# Side-chain replacements in a nanobody directed at a DUF427 protein

The target is a bacterial DUF427 domain-containing protein.

Target sequence: MRASVKGSVVADSNDVIACAGYQYFPTRDVRTEWLEKTARTPDDLKCPHGVQFYDVIIDGDRYARAAWQYEAPLPAMQATAERFGFWRDVEVKP

Starting nanobody, numbered sequentially along the chain: ELQLVESGGGLVQAGGSLTVSCAASGDTISLYLMGWSRQAPGKERELVAEISAEGDANYADTVKGRFTISRDNAKNTLYLQMNSLKPEDTAMYYCAAYRGPLSFEGAGHWGQGTQVTVSG

Here is the predicted structure of the unmutated complex.
């Protein structure tokens, strides 16, 4: 499974977990040097799982809030702990 | 577009039981994290229970052992069985569906709620 932006691979893993319609990549398989935490919005703070969004930054191009991690997942989302999801400008495909 | 309608709320005596239901239309719930939240007068909305597409559930500490969340994909319906009800459980109960990284309120689908009132 690969997460990419315009051909740049931000994550590549054979240990991805599917949950609630998204793919969750283990941190070890993610280019975390390309991820920058964003400030939590009022809506983000309401998430019971402690959602943290990240910008994806590649060669100075910024893809806003295109990745996330749940920092305090409740049991229904526990399988996603310490994993990254990707959406928006980040394409996820096998 | 996914739409959610809650039903089954009402007045019940302390120690009693009640089941609330959430009927979904416009889309299947099969890929959604589904949940129940509640809001009592003068309080912030709080998570009660969630169930993943795979059937893994979690509960707020205040309802563990008393409430059971379940889903019926064939009926496209979410349930909350509430046992051993207490006056503190009095609230408007909201069904919700989450997809992706979205916050509880920011991108979820919500019903209009069903009132549960526990007397005694």
């Amino acid at each position: 499974m690969r997460a990419s932006v315009k051909g740049s691979v931000v994550a590549d893993s054979n240990d991805v977990i599917a949950c609630a319609g998204y793919q969750y990549f283990p941190t070890r398989d993610v280019r975390t040097e390309w991820l920058e935490k964003t400030a939590r919005t009022p809506d983000d703070l309401k998430c019971p799982h402690g959602v943290q969004f990240y910008d994806v930054i590649i060669d100075g191009d910024r893809y806003a809030r295109a990745a996330w991690q749940y920092e305090a997942p409740l049991p229904a989302m526990q399988a996603t702990a310490e994993r990254f999801g990707f959406w928006r400008d980040v394409e996820v495909k096998p | 577009e996914l739409q959610l309608v809650e039903s089954g709320g009402g007045l019940v005596q302390a120690g009693g039981s009640l089941t609330v239901s959430c009927a979904a239309s416009g889309d299947t719930i099969s890929l959604y994290l589904m949940g129940w939240s509640r809001q009592a007068p003068g309080k912030e909305r709080e998570l009660v229970a969630e169930i993943s597409a795979e059937g893994d559930a979690n509960y707020a500490d205040t309802v563990k052992g008393r409430f059971t969340i379940s889903r019926d994909n064939a009926k496209n319906t979410l349930y909350l069985q509430m046992n051993s009800l207490k006056p503190e459980d009095t609230a408007m109960y909201y069904c919700a569906a989450y997809r992706g990284p979205l916050s509880f309120e920011g991108a979820g689908h919500w019903g209009q709620g069903t009132q549960v009132t526990v007397s005694g």

Nothing here is measured at the bench: all structures and effects on binding are computed predictions.

## The binder's three loops

The first mutant carries Gly100Phe in CDR3. The starting nanobody, our initial working design, cannot be placed reliably on the target, so its contacts are unknown. Relative to it, the replacement is predicted to disfavor complex formation. The mutant's placement is also uncertain, leaving the loss unexplained.

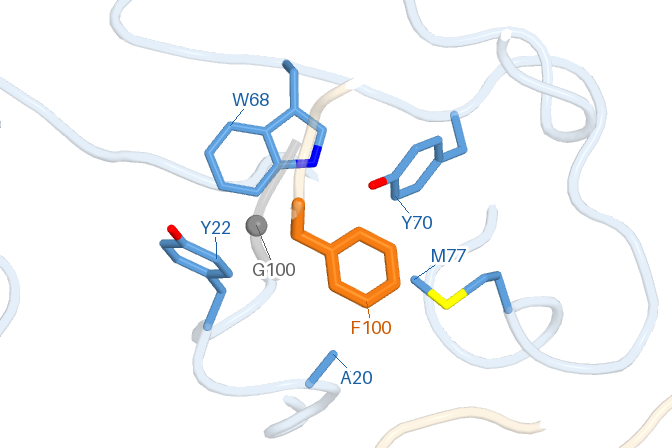
Gly100Phe, with the old residue in gray, the new in orange, and target Ala20, Tyr22, Trp68, Tyr70 and Met77 in blue. Dashes in these pictures mark polar contacts in a single prediction; some don't hold up in repeat predictions, and the text doesn't count them.

Leu31Ile moves the branch point of a CDR1 side chain with no known partner. Predicted binding shows little change, and leucine stays. No dependable pose emerges; the two isomers may simply be too alike to differ here.

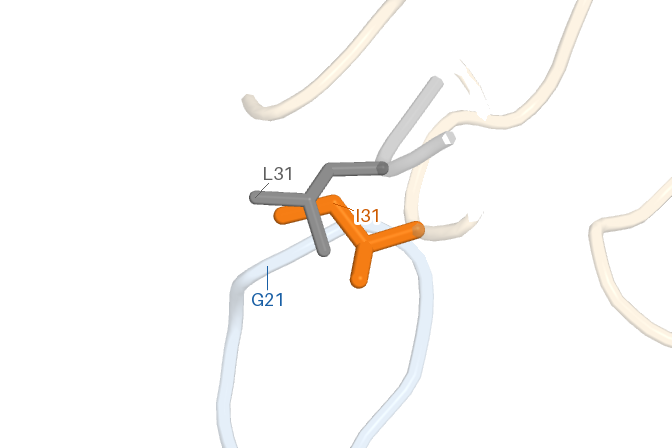
Leu31Ile beside target Gly21.

Pro101Leu exchanges a CDR3 ring for a branched chain. Its computed affinity comes out behind the working design's. Contacts remain undefined, but proline's restraint on the backbone may matter to the loop.

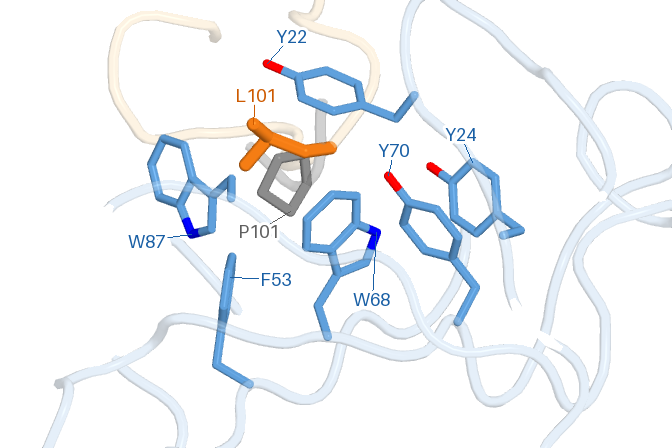
Pro101Leu with target Tyr22, Tyr24, Phe53, Trp68, Tyr70 and Trp87.

Pro101Phe puts an aromatic group at the same position. I read the prediction as a loss for binding. The pose is again unsettled, though hydrophobic bulk appears to be no substitute for proline.

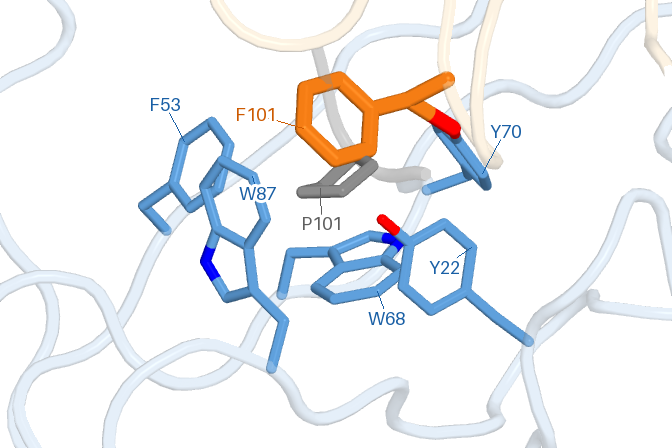
Pro101Phe with target Tyr22, Phe53, Trp68, Tyr70 and Trp87.

Asn58Ile trades a CDR2 amide for a hydrocarbon. In the model, it disfavors association relative to the working design. Lost hydrogen-bonding capacity is a possible cause, although this mutant offers no reliable contacts to check.

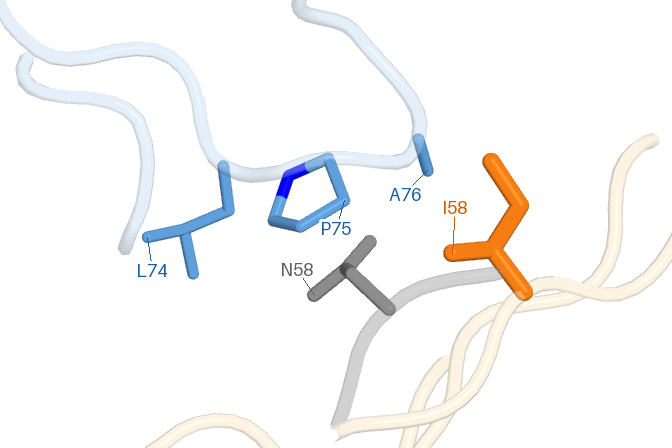
Asn58Ile with target Leu74, Pro75 and Ala76.

Leu102Asn makes the opposite kind of exchange in CDR3. The predicted direction for binding is downward. Without a settled pose, I can only infer that this position prefers a nonpolar side chain.

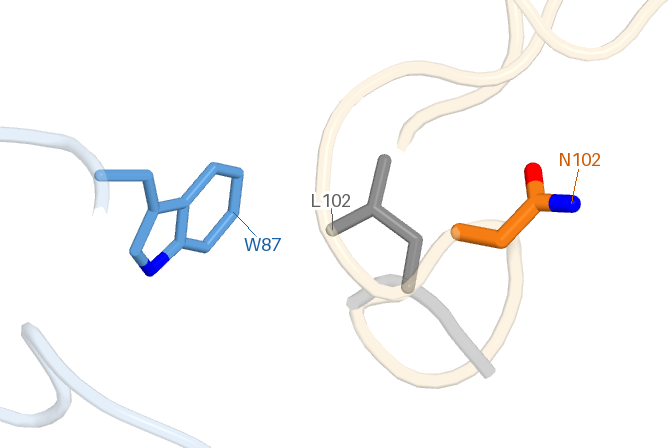
Leu102Asn beside target Trp87.

Ser52Arg replaces a small CDR2 hydroxyl with a long, positively charged group. Its modelled affinity falls behind that of the working design, still the starting sequence. Size or charge could be responsible, but the placement is too uncertain to say.

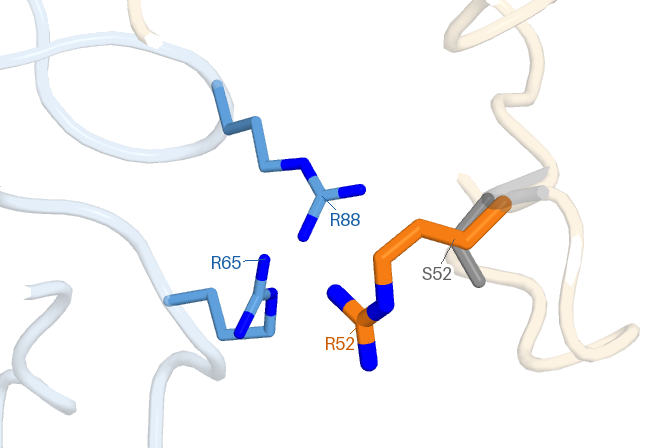
Ser52Arg with target Arg65 and Arg88, the old binder superimposed on the new pose.

Ser52Asn replaces the same serine with a short, neutral amide. I take the prediction as a gain for binding, and this mutant becomes the working design. The nanobody now adopts a well-defined pose, with Asn52 resting against target Ala76 and hydrogen-bonding to its backbone. Asparagine reaches a little farther than serine and probably meets the main chain without crowding it.

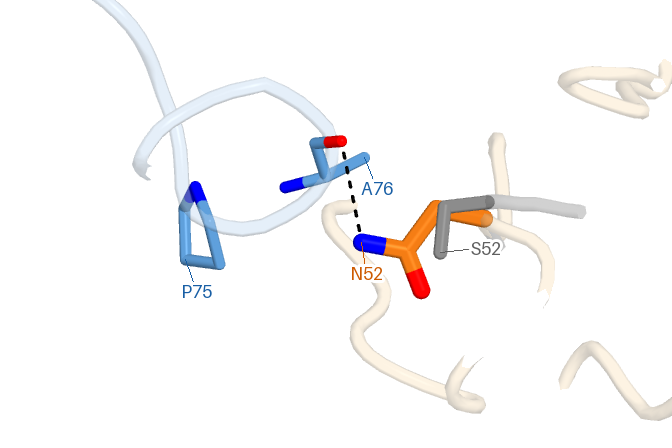
Ser52Asn with target Pro75 and Ala76.

## The target's Ala76 loop and aromatic patch

Asn58Leu alters a binder residue that lies against target Leu74 and Pro75 and hydrogen-bonds to the Ala76 backbone. Compared with the new working design, it is predicted to disfavor complex formation strongly. The defined pose disappears. Leucine is close to asparagine in size but, like isoleucine, has no polar group, which suggests that the hydrogen bond matters.

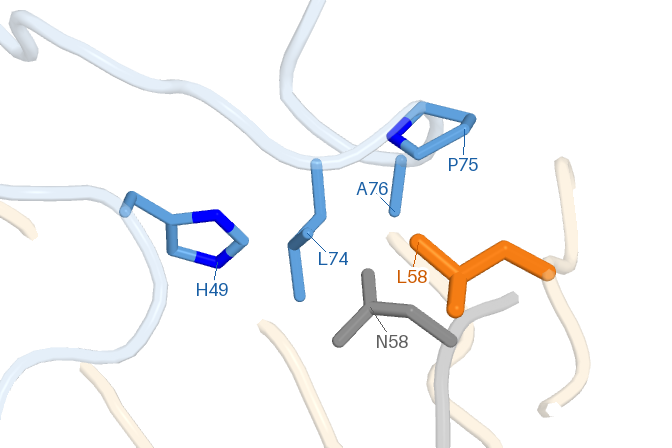
Asn58Leu with target His49, Leu74, Pro75 and Ala76.

Pro101Met removes a ring nestled among target Phe53, Trp68 and Trp87. Predicted binding moves sharply downward, and the nanobody can no longer be placed with confidence. Proline probably both shapes CDR3 and presents a compact surface to the aromatic rings, a combination that methionine, leucine and phenylalanine all lack.

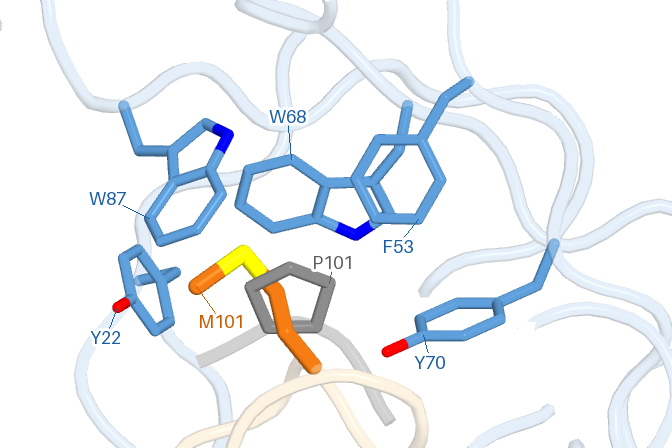
Pro101Met with target Tyr22, Phe53, Trp68, Tyr70 and Trp87.

Asp56Phe changes a CDR2 residue that only grazes target Pro75 and Ala76. Computed affinity comes out about even with the working design, which keeps aspartate. Phenylalanine makes the same marginal contacts, so the position seems too peripheral for this change in chemistry to register.

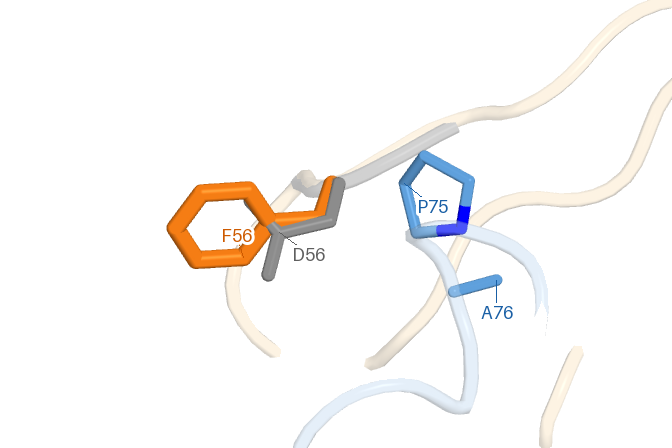
Asp56Phe with target Pro75 and Ala76.

Gly100Leu adds a side chain where the binder lightly brushes target Ala20, Tyr22 and Tyr70. As I read the model, this is a loss for binding. Leucine does settle against target Tyr70 and Met77, so the contacts alone do not explain the result. The loop may need glycine's small size or backbone freedom, which would also fit Gly100Phe.

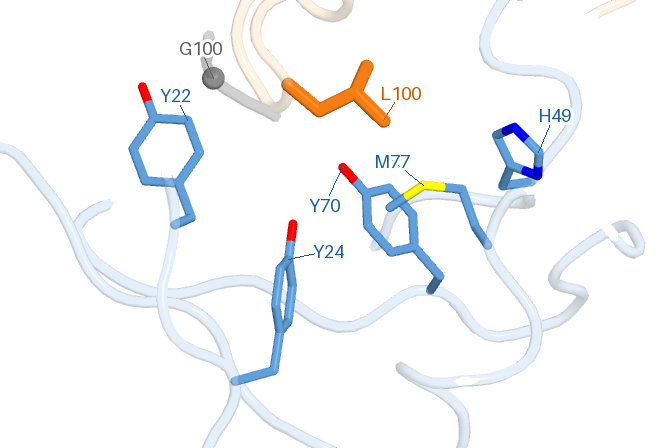
Gly100Leu with target Tyr22, Tyr24, His49, Tyr70 and Met77.

## The flanks of CDR3 and the CDR2 contact

Gly106Val enlarges a CDR3 residue that has no persistent partner on the target. It is predicted to favor complex formation and joins Asn52 in the working design. Val106 leans on Asp43 in a target helix, while binder Leu33 loses contact with target Met77. Valine cannot pair with the aspartate's charge, so the benefit presumably comes from a closer fit or a stiffer loop.

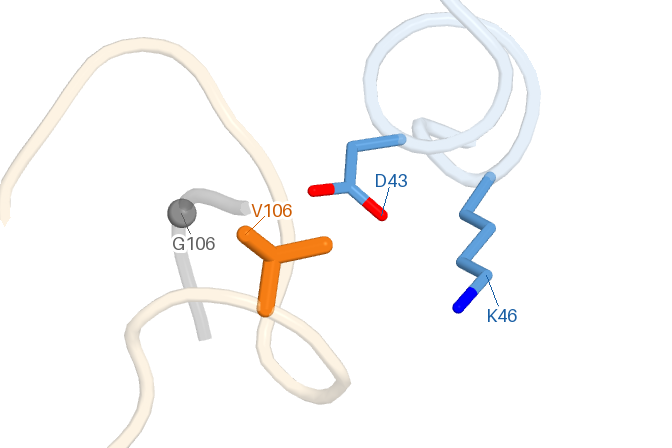
Gly106Val with target Asp43 and Lys46, the old binder superimposed on the new pose.

Asn52Tyr replaces the amide that touches target Ala76 and bonds to its backbone. Modelled binding drops steeply, and no reliable pose remains. Tyrosine, like arginine, is probably too long for a site that suits a short polar group.

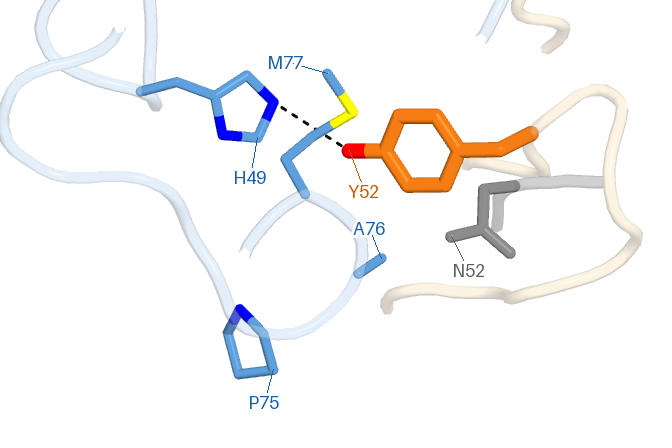
Asn52Tyr with target His49, Pro75, Ala76 and Met77.

Tyr98Ile removes a CDR3 ring in only glancing contact with target Ala20 and Tyr70. Its predicted affinity comes out far ahead of the working design's, and the replacement is carried forward. Ile98 itself merely skims target Ala20, but binder Gly100 gains a main-chain hydrogen bond to that residue's backbone. The effect thus looks indirect: a smaller, beta-branched side chain may let CDR3 lie more favorably against the target.

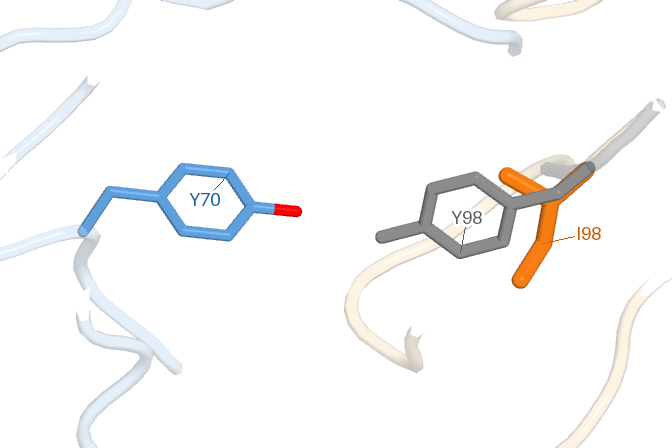
Tyr98Ile beside target Tyr70.

## CDR1 and the middle of CDR3

Leu31Phe changes a residue whose backbone hydrogen-bonds to that of target Gly21. I regard the predicted effect on binding as neutral, and leucine is retained. Phenylalanine preserves the bond. A contact made through the main chain plausibly explains why both this replacement and Leu31Ile are tolerated.

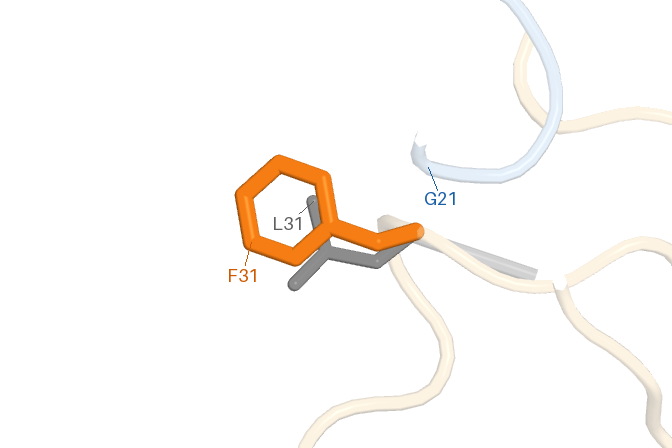
Leu31Phe beside target Gly21.

Tyr32Ile replaces the neighboring CDR1 residue, which scarcely reaches target Ala20. Relative to the working design, it is expected to disfavor association strongly. Ile32 has no lasting target contact, and the interface rearranges. The backbone bonds from binder Leu31 and Gly100 to target Gly21 and Ala20 vanish, and binder Leu102 shifts from target Trp87 to Asp43. Binder Asp56 now meets target Pro75, and the Pro101 backbone bonds to target Tyr70, apparently without compensating. Tyr32 may therefore brace the binder's loops, even though it hardly touches the target.

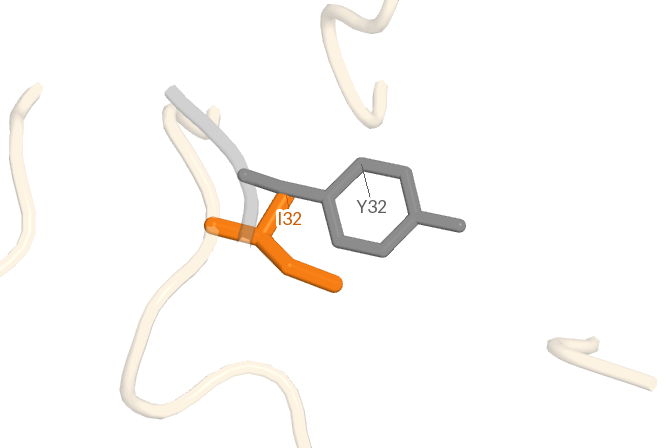
Tyr32Ile, with no target residue near enough to be drawn.

Ser103Lys lengthens a CDR3 side chain that sits against target Cys47. The computed direction for binding is sharply downward, and the pose becomes uncertain. A long, charged lysine may not fit where serine does, although this mutant cannot separate size from charge.

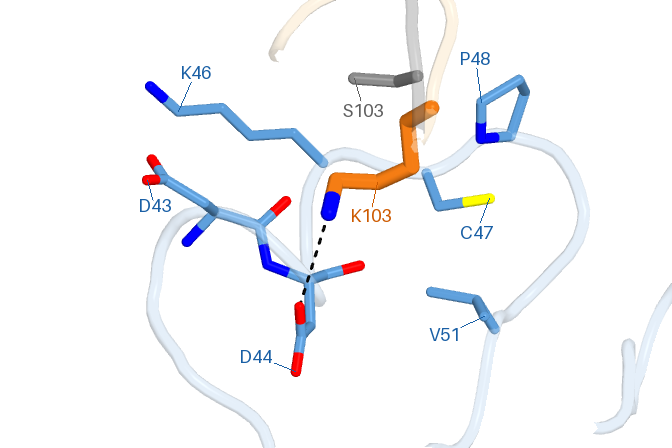
Ser103Lys with target Asp43, Asp44, Lys46, Cys47, Pro48 and Val51.

Gly100Leu recurs in the present working design, where the glycine's backbone hydrogen-bonds to target Tyr70 and to the main chain of target Ala20. I again read the prediction as a loss for binding. In place of those bonds, Leu100 contacts target Trp87, which binder Leu102 relinquishes. Target Tyr22 gains a hydrogen bond with the binder's Arg99 backbone and a contact with Pro101, and binder Val106 reaches target Lys46. The added bulk probably pushes the loop into an arrangement whose new contacts do not repay those lost.

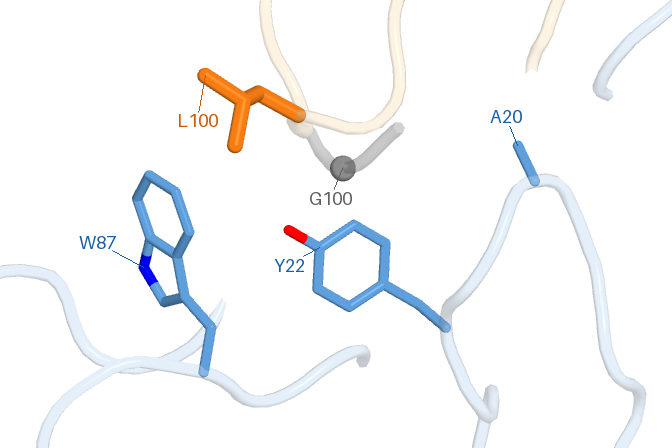
Gly100Leu with target Ala20, Tyr22 and Trp87.

## The interface as a whole

The best design of the series combines Ser52Asn, Tyr98Ile and Gly106Val. It is predicted to bind far better than the starting nanobody, through a confidently modelled interface.

Final sequence: ELQLVESGGGLVQAGGSLTVSCAASGDTISLYLMGWSRQAPGKERELVAEINAEGDANYADTVKGRFTISRDNAKNTLYLQMNSLKPEDTAMYYCAAIRGPLSFEVAGHWGQGTQVTVSG

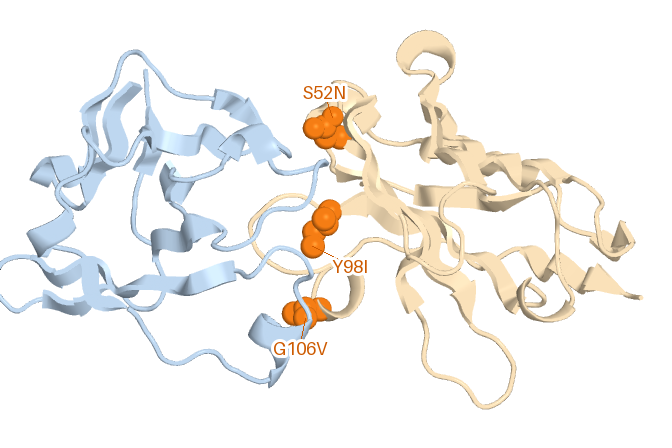
The final complex, with the target in pale blue, the binder in pale orange and the side chains that differ from the start as orange spheres.

In CDR2, the predictions favor short amides at positions 52 and 58, both hydrogen-bonded to the backbone of target Ala76. Binder Glu50 also touches Ala76 and bonds to target His49, though no mutant tests its contribution.

In CDR3, they favor glycine at 100 for backbone bonds to target Ala20 and Tyr70, followed by proline at 101 and leucine at 102 against the target's aromatic patch of Phe53, Trp68 and Trp87. A small serine at 103 suits target Cys47, and valine at 106 supplies a contact with target Asp43. Isoleucine at 98 and, in CDR1, tyrosine at 32 seem to act indirectly by positioning the loops, so sparse contact does not mean that a residue is free to change. Positions 31 and 56 tolerate the replacements tried.

The predictions argue against long side chains at 52, aliphatic ones at 58, bulk at 100, loss of the ring at 32 or 101, asparagine at 102 and lysine at 103. Overall, they favor a binder that satisfies the target's exposed backbone and fits compactly against its aromatic rings over one that simply offers more hydrophobic surface.